A binder for this site had to complement a crowd of arginines and lysines while also covering the leucine, threonine and glycine among them. The site belongs to a DUF448 domain-containing protein from Pseudoclavibacter, and the sequence shown may be a single domain of it. All structures and binding effects described here were computed, and none was measured.

Target sequence: MSSVRTCVGCRSRSERSQLLRVVLRQGSLEVDISASLPGRGAWIHPTAECTKLAIERRAFLRAFKTGKVDTEALSRHASTLEQGERTAPTTRKG

Starting minibinder, 86 residues: NELLKEVIELLNKLKELSPESYERAMKKIDELIKKAKSEEEILEKALIFLVIMIDKVEEAQAQGGQGQQQAEEEAERELEEIIESD

Predicted starting complex, target first:
């Protein structure tokens, strides 16, 4: 019984509870926080670093078998998580 | 052409990673060129194929090079599945 998935950014295997599911809808990524949206999904650590790695490696093109993927929504989500989780009680220029 | 720039970038990366895998990939892309309906189709499928090949070759090299030929064959099979789904 496997709940382990590979992060498409860093290629590390993690429990799915540590990963963010994304789906492709009309050429754009949609963040699937509850992992309940239908269709093919890809899994990624919810960090700016893994988002950048996935984009550089074009990992979503392989995952969704398409030549164009708009990744802006994922990048915005990753930035929001970084601000909300990493900067609570600390001060950081960003 | 943005797709062309990306394909060239990945071809260069693959050539640095494995000249053998690069030559094999170029042969496969030549086959794609002969059968494709448009430049955009060629570039899109070549881009996806190169992503797969680089991933597979990197995995094989992390294991000391074992299974590289099988990895290359798997990348080609994955491309054929994509072509058939068109």
């Amino acid at each position: 019984m496997s709940s382990v998935r590979t992060c498409v950014g860093c290629r590390s295997r993690s429990e799915r509870s540590q990963l963010l599911r994304v789906v492709l809808r009309q050429g754009s990524l949609e963040v699937d926080i509850s992992a309940s949206l239908p269709g093919r999904g890809a899994w990624i650590h919810p960090t700016a670093e893994c988002t950048k790695l996935a984009i550089e490696r074009r990992a979503f093109l392989r995952a969704f078998k398409t030549g164009k993927v708009d990744t802006e929504a994922l990048s915005r989500h990753a930035s929001t998580l970084e601000q909300g989780e990493r900067t609570a009680p600390t001060t950081r220029k960003g | 052409n943005e797709l062309l720039k990306e394909v060239i970038e990945l071809l260069n990366k693959l050539k640095e990673l494995s000249p053998e895998s690069y030559e094999r990939a170029m042969k496969k892309i030549d086959e794609l060129i002969k059968k494709a309906k448009s430049e955009e189709e060629i570039l899109e499928k070549a881009l996806i194929f190169l992503v797969i090949m680089i991933d597979k070759v990197e995995e094989a090299q992390a294991q000391g090079g074992q299974g590289q030929q099988q990895a290359e064959e798997e990348a080609e099979r994955e491309l054929e599945e994509i072509i058939e789904s068109d």

The binder's third helix supplied most of the contacts, flanked by its first and fourth. It faced target Arg57, Arg58, Leu61 and Arg62, Arg11 on a strand, and a loop running from Lys65 to Lys68. Each design was made from, and compared with, the reference, meaning the best design up to that point.

The first design put glutamine in place of Glu40, which had no steady target contact, and glutamate in place of Ile52, which lay against target Arg62. The predicted effect on binding was a large reduction. No reliable bound arrangement emerged. An acid beside arginine looks attractive, but it may have been a poor substitute for nonpolar contact; the two replacements were not tested separately.

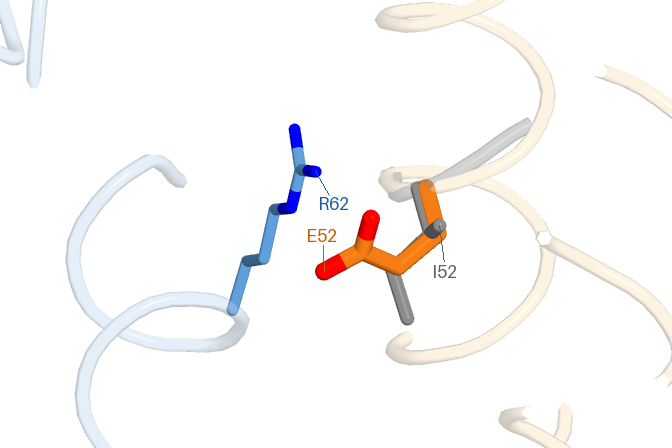
Glutamate in place of Ile52 near target Arg62, superposed on the reference pose, with the old side chain gray, the new one orange and target residues blue. Dashes in these pictures mark polar contacts in a single prediction; a bond that most other predictions lack is treated as absent in the text.

Valine was put in place of Leu47, a third-helix residue resting on target Leu61. Carrying it, the binder formed a weaker predicted interaction than the reference. Valine only grazed Leu61, so the shorter, branched side chain probably gave up contact with nothing gained in return.

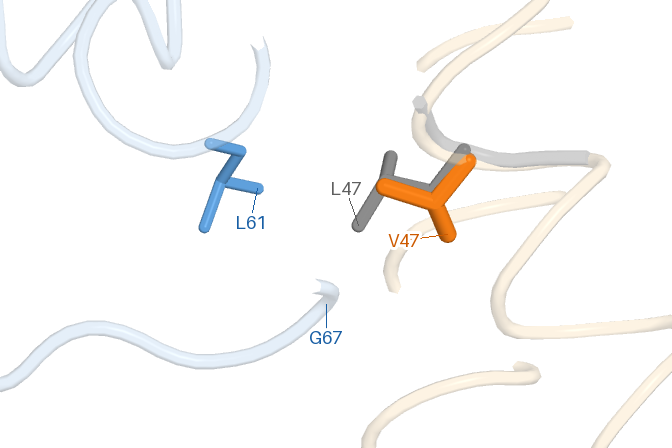
Valine in place of Leu47, with target Leu61 and Gly67.

The next design had arginine in place of Glu44, which lay against target Thr66 and Gly67 and hydrogen-bonded to the Gly67 backbone. Predicted binding moved sharply downward, and the binder could not be placed with confidence. Arginine cannot accept a hydrogen bond as a carboxylate does, and it would bring positive charge to a loop flanked by lysines.

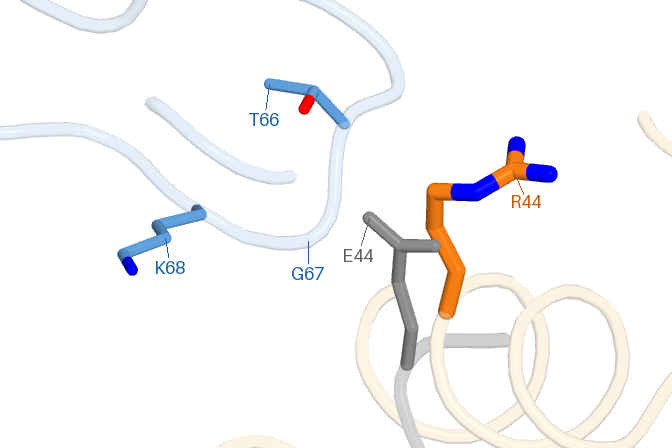
Arginine in place of Glu44, with target Thr66, Gly67 and Lys68.

Leucine in place of Glu44 altered the same loop contact. Once this replacement was made, the binder was expected to grip far more loosely. Leucine merely brushed target Leu61, Thr66 and Gly67, and binder Ile48 lost contact with Thr66. Since an uncharged residue also fared badly, the missing carboxylate and its backbone hydrogen bond offered the simplest explanation.

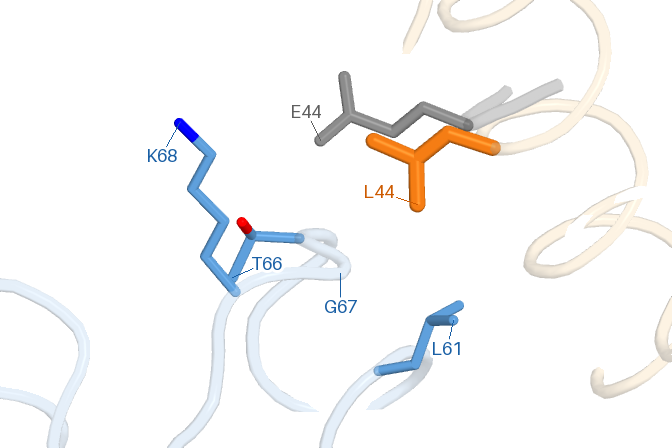
Leucine in place of Glu44, with target Leu61, Thr66, Gly67 and Lys68.

In the first helix, methionine was put in place of Leu3, which made only glancing contact with target Gly67. Predicted affinity improved, and this design became the reference. Methionine touched Gly67 just as lightly, so the contacts did not explain the gain.

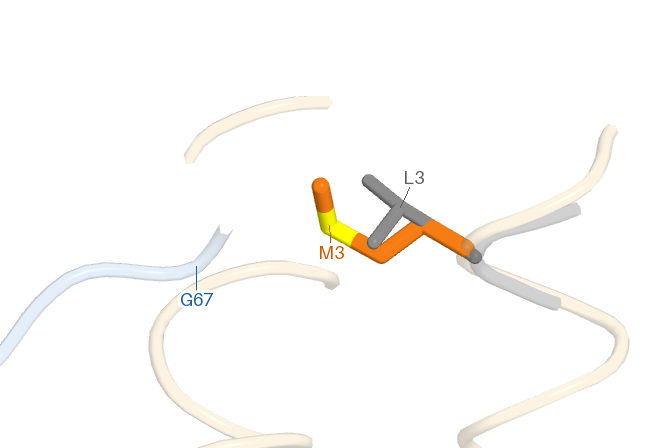
Methionine in place of Leu3, with target Gly67.

Tyrosine in place of Glu6, a salt-bridge partner of target Arg58, was combined with asparagine in place of Glu44, the residue bonded to the target Gly67 backbone. The computed effect was a large reduction in binding, with no dependable model of the complex. Two acids had been removed opposite a basic surface, and asparagine, although able to hydrogen-bond, may have been too short to reach the loop.

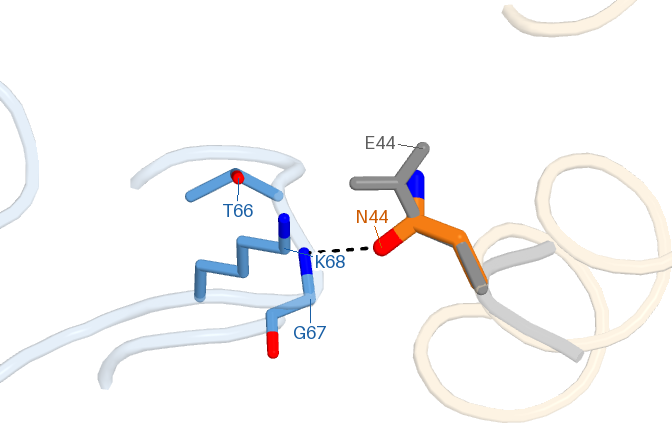
Asparagine in place of Glu44, with target Thr66, Gly67 and Lys68.

Another design put aspartate in place of both Glu6 and Glu59, which in the reference formed salt bridges with target Arg58 and Arg11, respectively. With these replacements the modelled interaction was stronger, and both were carried forward. Each salt bridge persisted. Shorter acids have less freedom to lose on pairing, which may have helped, but neither replacement could be credited alone.

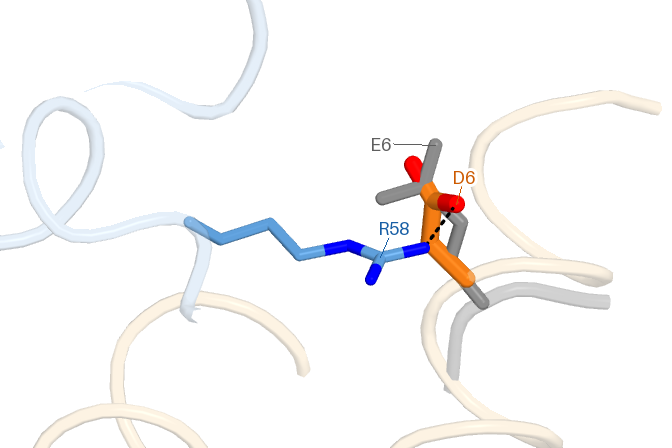
Aspartate in place of Glu6, with target Arg58.

Isoleucine in place of Glu44, asparagine in place of Leu47 and proline in place of Glu78 came together. The old residues had engaged target Thr66 and Gly67, Leu61, and Arg62, respectively. The direction of predicted binding was steeply downward, and the binder's position was uncertain. Losing Glu44 might have sufficed, but proline also removed a salt-bridging acid and could have disrupted the fourth helix.

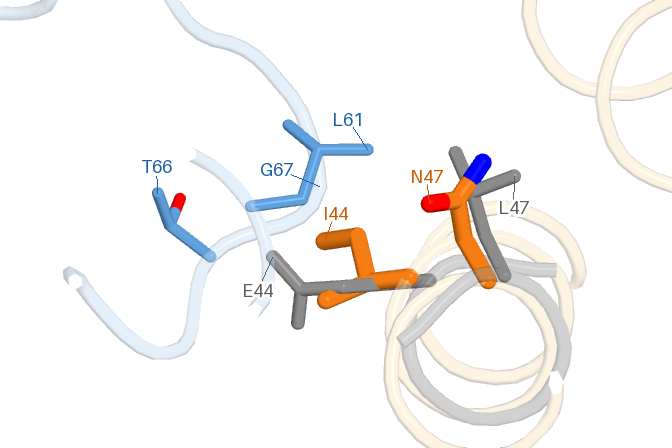
Isoleucine in place of Glu44 and asparagine in place of Leu47, superposed on the reference pose, with target Leu61, Thr66 and Gly67.

The following design had tyrosine in place of Ile48, histidine in place of Asp55 and tyrosine in place of Asp59. Ile48 had rested on target Lys65 and Thr66. Asp55 had bridged to target Arg57 and Arg62 and made a backbone hydrogen bond with target Arg11, which also paired with Asp59. So altered, the binder was predicted to hold much more loosely, and no trustworthy complex was obtained. Rings had displaced two acids serving the arginine cluster, and the tyrosine at position 48 may have crowded the loop.

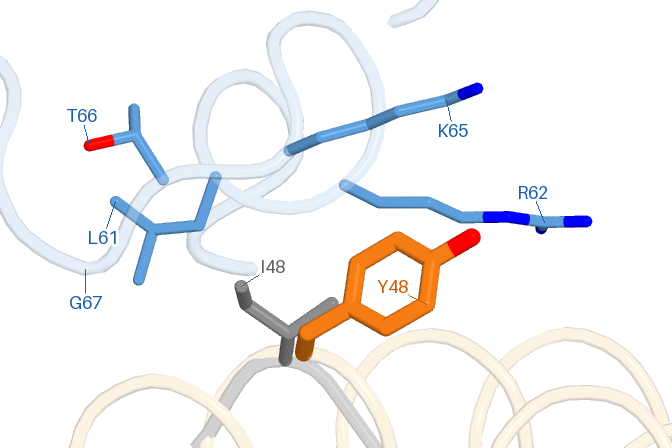
Tyrosine in place of Ile48, superposed on the reference pose, with target Leu61, Arg62, Lys65, Thr66 and Gly67.

Asparagine in place of Met3, tyrosine in place of Asp6 and leucine in place of Ile48 changed residues touching target Gly67, Arg58, and Lys65 and Thr66, respectively. Computed affinity was greatly diminished. Asparagine scarcely reached Gly67, tyrosine lay against Arg58 without a salt bridge, and leucine contacted target Leu61 instead of the loop. Binder Glu44 also lost its hydrogen bond to Gly67, suggesting that this bond depended on the fit of surrounding residues.

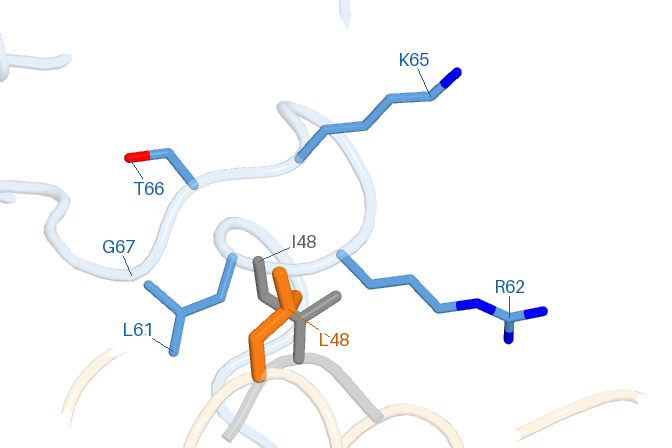
Leucine in place of Ile48, with target Leu61, Arg62, Lys65, Thr66 and Gly67.

Threonine in place of Glu44 was joined by tyrosine in place of Ile52 and glutamine in place of Glu78. The first position had bonded to the target loop, and the other two had engaged target Arg62. The effect was a large predicted reduction in binding. Threonine touched target Gly67 without a hydrogen bond, glutamine only skimmed target Lys65, and binder Ile82 lost contact with that lysine. Tyrosine stayed against Arg62, now joined by binder Val51, but this apparently could not offset the lost polar interactions.

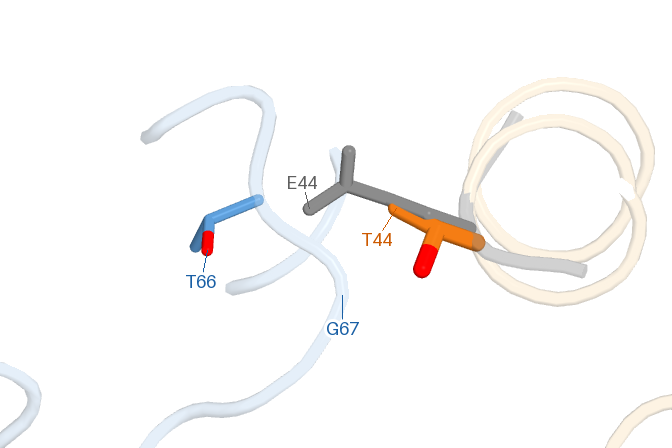
Threonine in place of Glu44, with target Thr66 and Gly67.

A further design put aspartate in place of Glu9, phenylalanine in place of Asp55 and tryptophan in place of Lys56. Glu9 had paired with target Arg58, Asp55 had engaged target Arg11, Arg57 and Arg62, and Lys56 had sat close to the like charge of Arg62. Carrying these, the binder formed a far weaker predicted interaction, with no well-defined placement. Any relief of repulsion was probably outweighed by the loss of Asp55 and the added bulk.

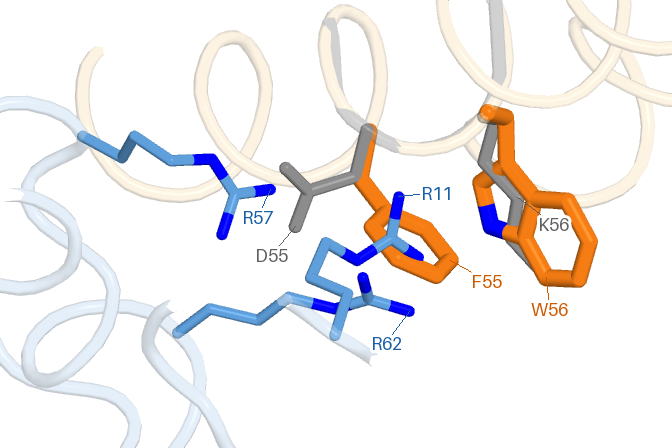
Phenylalanine in place of Asp55 and tryptophan in place of Lys56, superposed on the reference pose, with target Arg11, Arg57 and Arg62.

Valine in place of Ile42, serine in place of Leu47 and glutamine in place of the terminal Asp86 were introduced together. Only Leu47, against target Leu61, had made a steady contact. Predicted binding moved upward, and this design became the reference. Valine remained out of contact and serine lightly touched target Leu61 and Gly67, while glutamine hydrogen-bonded to the target Lys65 backbone. Binder Ile48 gained contact with Leu61 and binder Met3 with target Lys68, although binder Lys13 approached the like charge of target Arg57. These gains may have compensated for the smaller residue at position 47, where valine alone had been unfavorable, but no replacement was isolated.

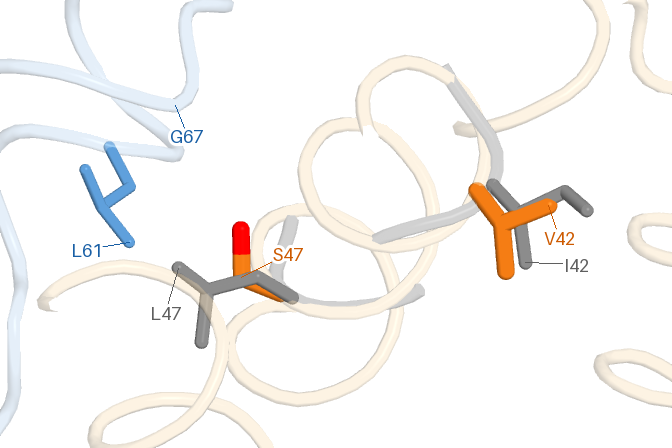
Serine in place of Leu47 and valine in place of Ile42, with target Leu61 and Gly67.

Arginine in place of Ile52, which lay on target Arg62, accompanied glutamate in place of Asp59, the partner of target Arg11. Once these were made, the expected grip was far looser, and the modelled arrangement was unreliable. Repulsion between the new arginine and Arg62 was the likelier cause, since earlier references had accommodated Glu59.

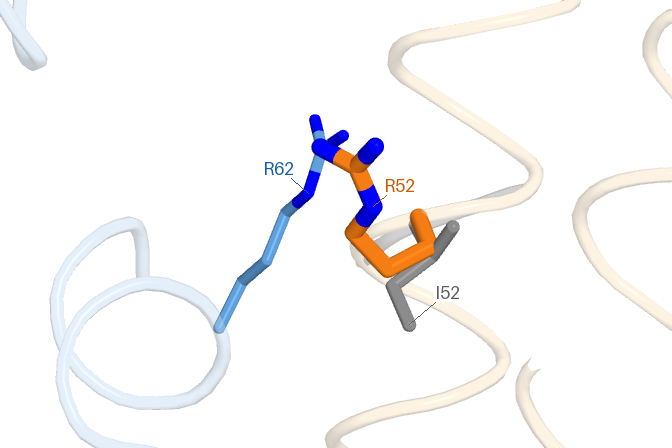
Arginine in place of Ile52, superposed on the reference pose, with target Arg62.

Glutamate in place of both Asp6 and Asp59, the partners of target Arg58 and Arg11, was combined with isoleucine in place of Val51, which touched target Arg58 and Arg62. Predicted affinity was much diminished. The binder sat differently, with Glu6 paired to target Arg62, Glu59 to target Lys68, and Ile51 against target Lys65 and Thr66. Both glutamates had suited the original arrangement, so the extra bulk at position 51 may have prompted the shift.

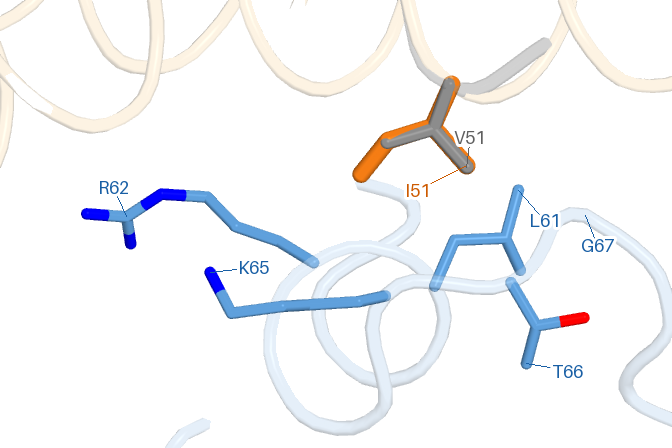
Isoleucine in place of Val51, with the reference binder superposed on this design's pose and target Leu61, Arg62, Lys65, Thr66 and Gly67 drawn.

Glutamate in place of Asp6 and Asp59 was also tried with valine in place of Ile48, which covered target Leu61, Lys65 and Thr66. The computed effect on binding was a large reduction. Valine kept those partners and Glu6 still paired with target Arg58, but Glu59 hardly reached target Arg11. Binder Met3 lost contact with target Gly67, and binder Gln86 lost its hydrogen bond. Several small losses of fit may have added up.

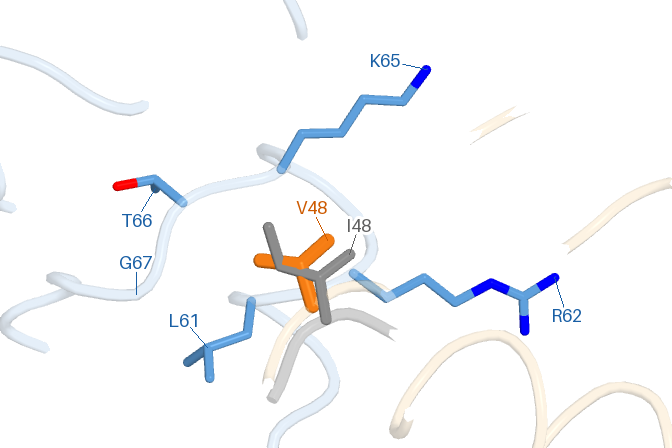
Valine in place of Ile48, with target Leu61, Arg62, Lys65, Thr66 and Gly67.

Phenylalanine in place of Tyr22, a second-helix residue without steady target contact, came with threonine in place of Ile52, which rested on target Arg62. With both present, the predicted interaction was weaker than that of the reference. Threonine still touched Arg62, but binder Ile82 and Gln86 both let go of target Lys65. Threonine's similar branching may explain why the decline was milder than in other designs altering Ile52, although accompanying replacements clouded the comparison.

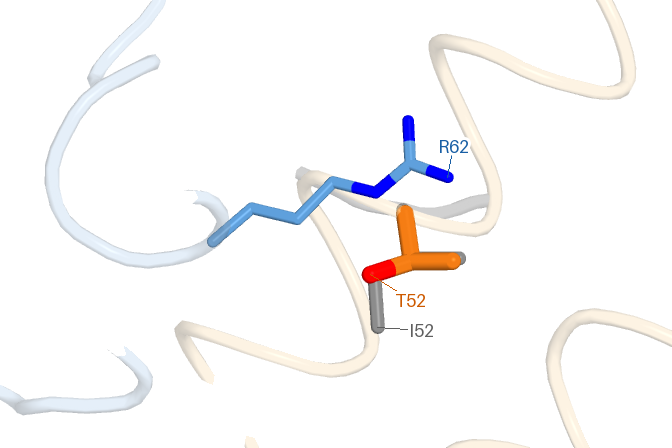
Threonine in place of Ile52, with target Arg62.

Threonine in place of Ile48 was paired with isoleucine in place of Val51. The former position had covered target Leu61, Lys65 and Thr66, and the latter target Arg58 and Arg62. Predicted binding went sharply downward. The binder adopted another orientation, with threonine touching Arg58 and hydrogen-bonding to Arg62, and isoleucine against Arg62, Lys65 and Thr66. Both designs containing Ile51 had shifted, consistent with limited room at that position.

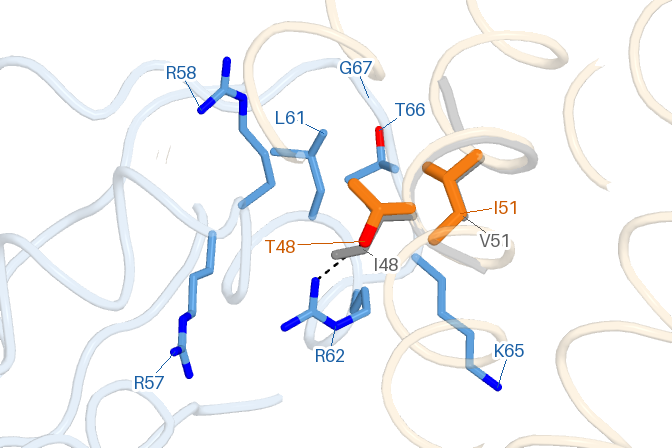
Isoleucine in place of Val51 and threonine in place of Ile48, with the reference binder superposed on this design's pose and target Arg57, Arg58, Leu61, Arg62, Lys65, Thr66 and Gly67 drawn.

The best design overall differed from the start by Met3, Asp6, Val42, Ser47, Asp59 and Gln86. It was predicted to bind far better than the starting binder, and its interface was modelled with confidence.

Final sequence: NEMLKDVIELLNKLKELSPESYERAMKKIDELIKKAKSEEEVLEKASIFLVIMIDKVEDAQAQGGQGQQQAEEEAERELEEIIESQ

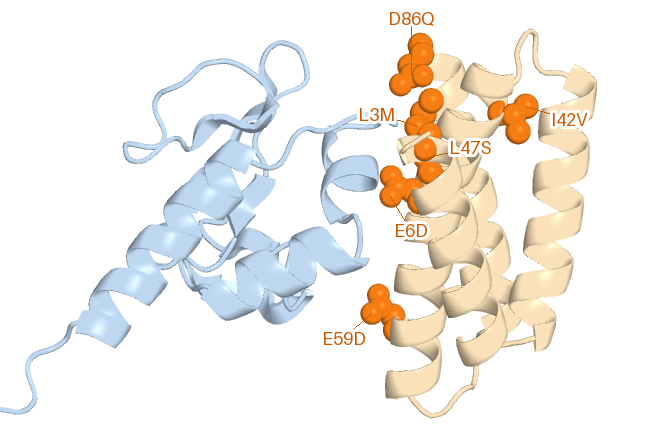
The whole final complex, with the target pale blue, the binder pale orange and side chains differing from the start as orange spheres.

The predictions favored acidic side chains arranged around a compact aliphatic center. Binder Glu44, bonded to the target Gly67 backbone, had the clearest support, since every design replacing it fared far worse. Binder Asp55 engaged target Arg11, Arg57 and Arg62. Further salt bridges ran from binder Asp6 and Glu9 to target Arg58, Glu40 to target Lys68, Glu58 to target Arg57, Asp59 to target Arg11, and Glu78 to target Arg62, with aspartate preferred at positions 6 and 59 as a pair. At the center, the favored binder residues were Ile48 against target Leu61, Lys65 and Thr66, Val51 against target Arg58 and Arg62, and Ile52 against Arg62. Binder Met3, Ile82 and Gln86 added contacts along the target loop. The predictions argued against removing Glu44 and, from combined replacements only, against rings at position 55, either charge at 52, extra bulk at 51 and changes of shape at 48.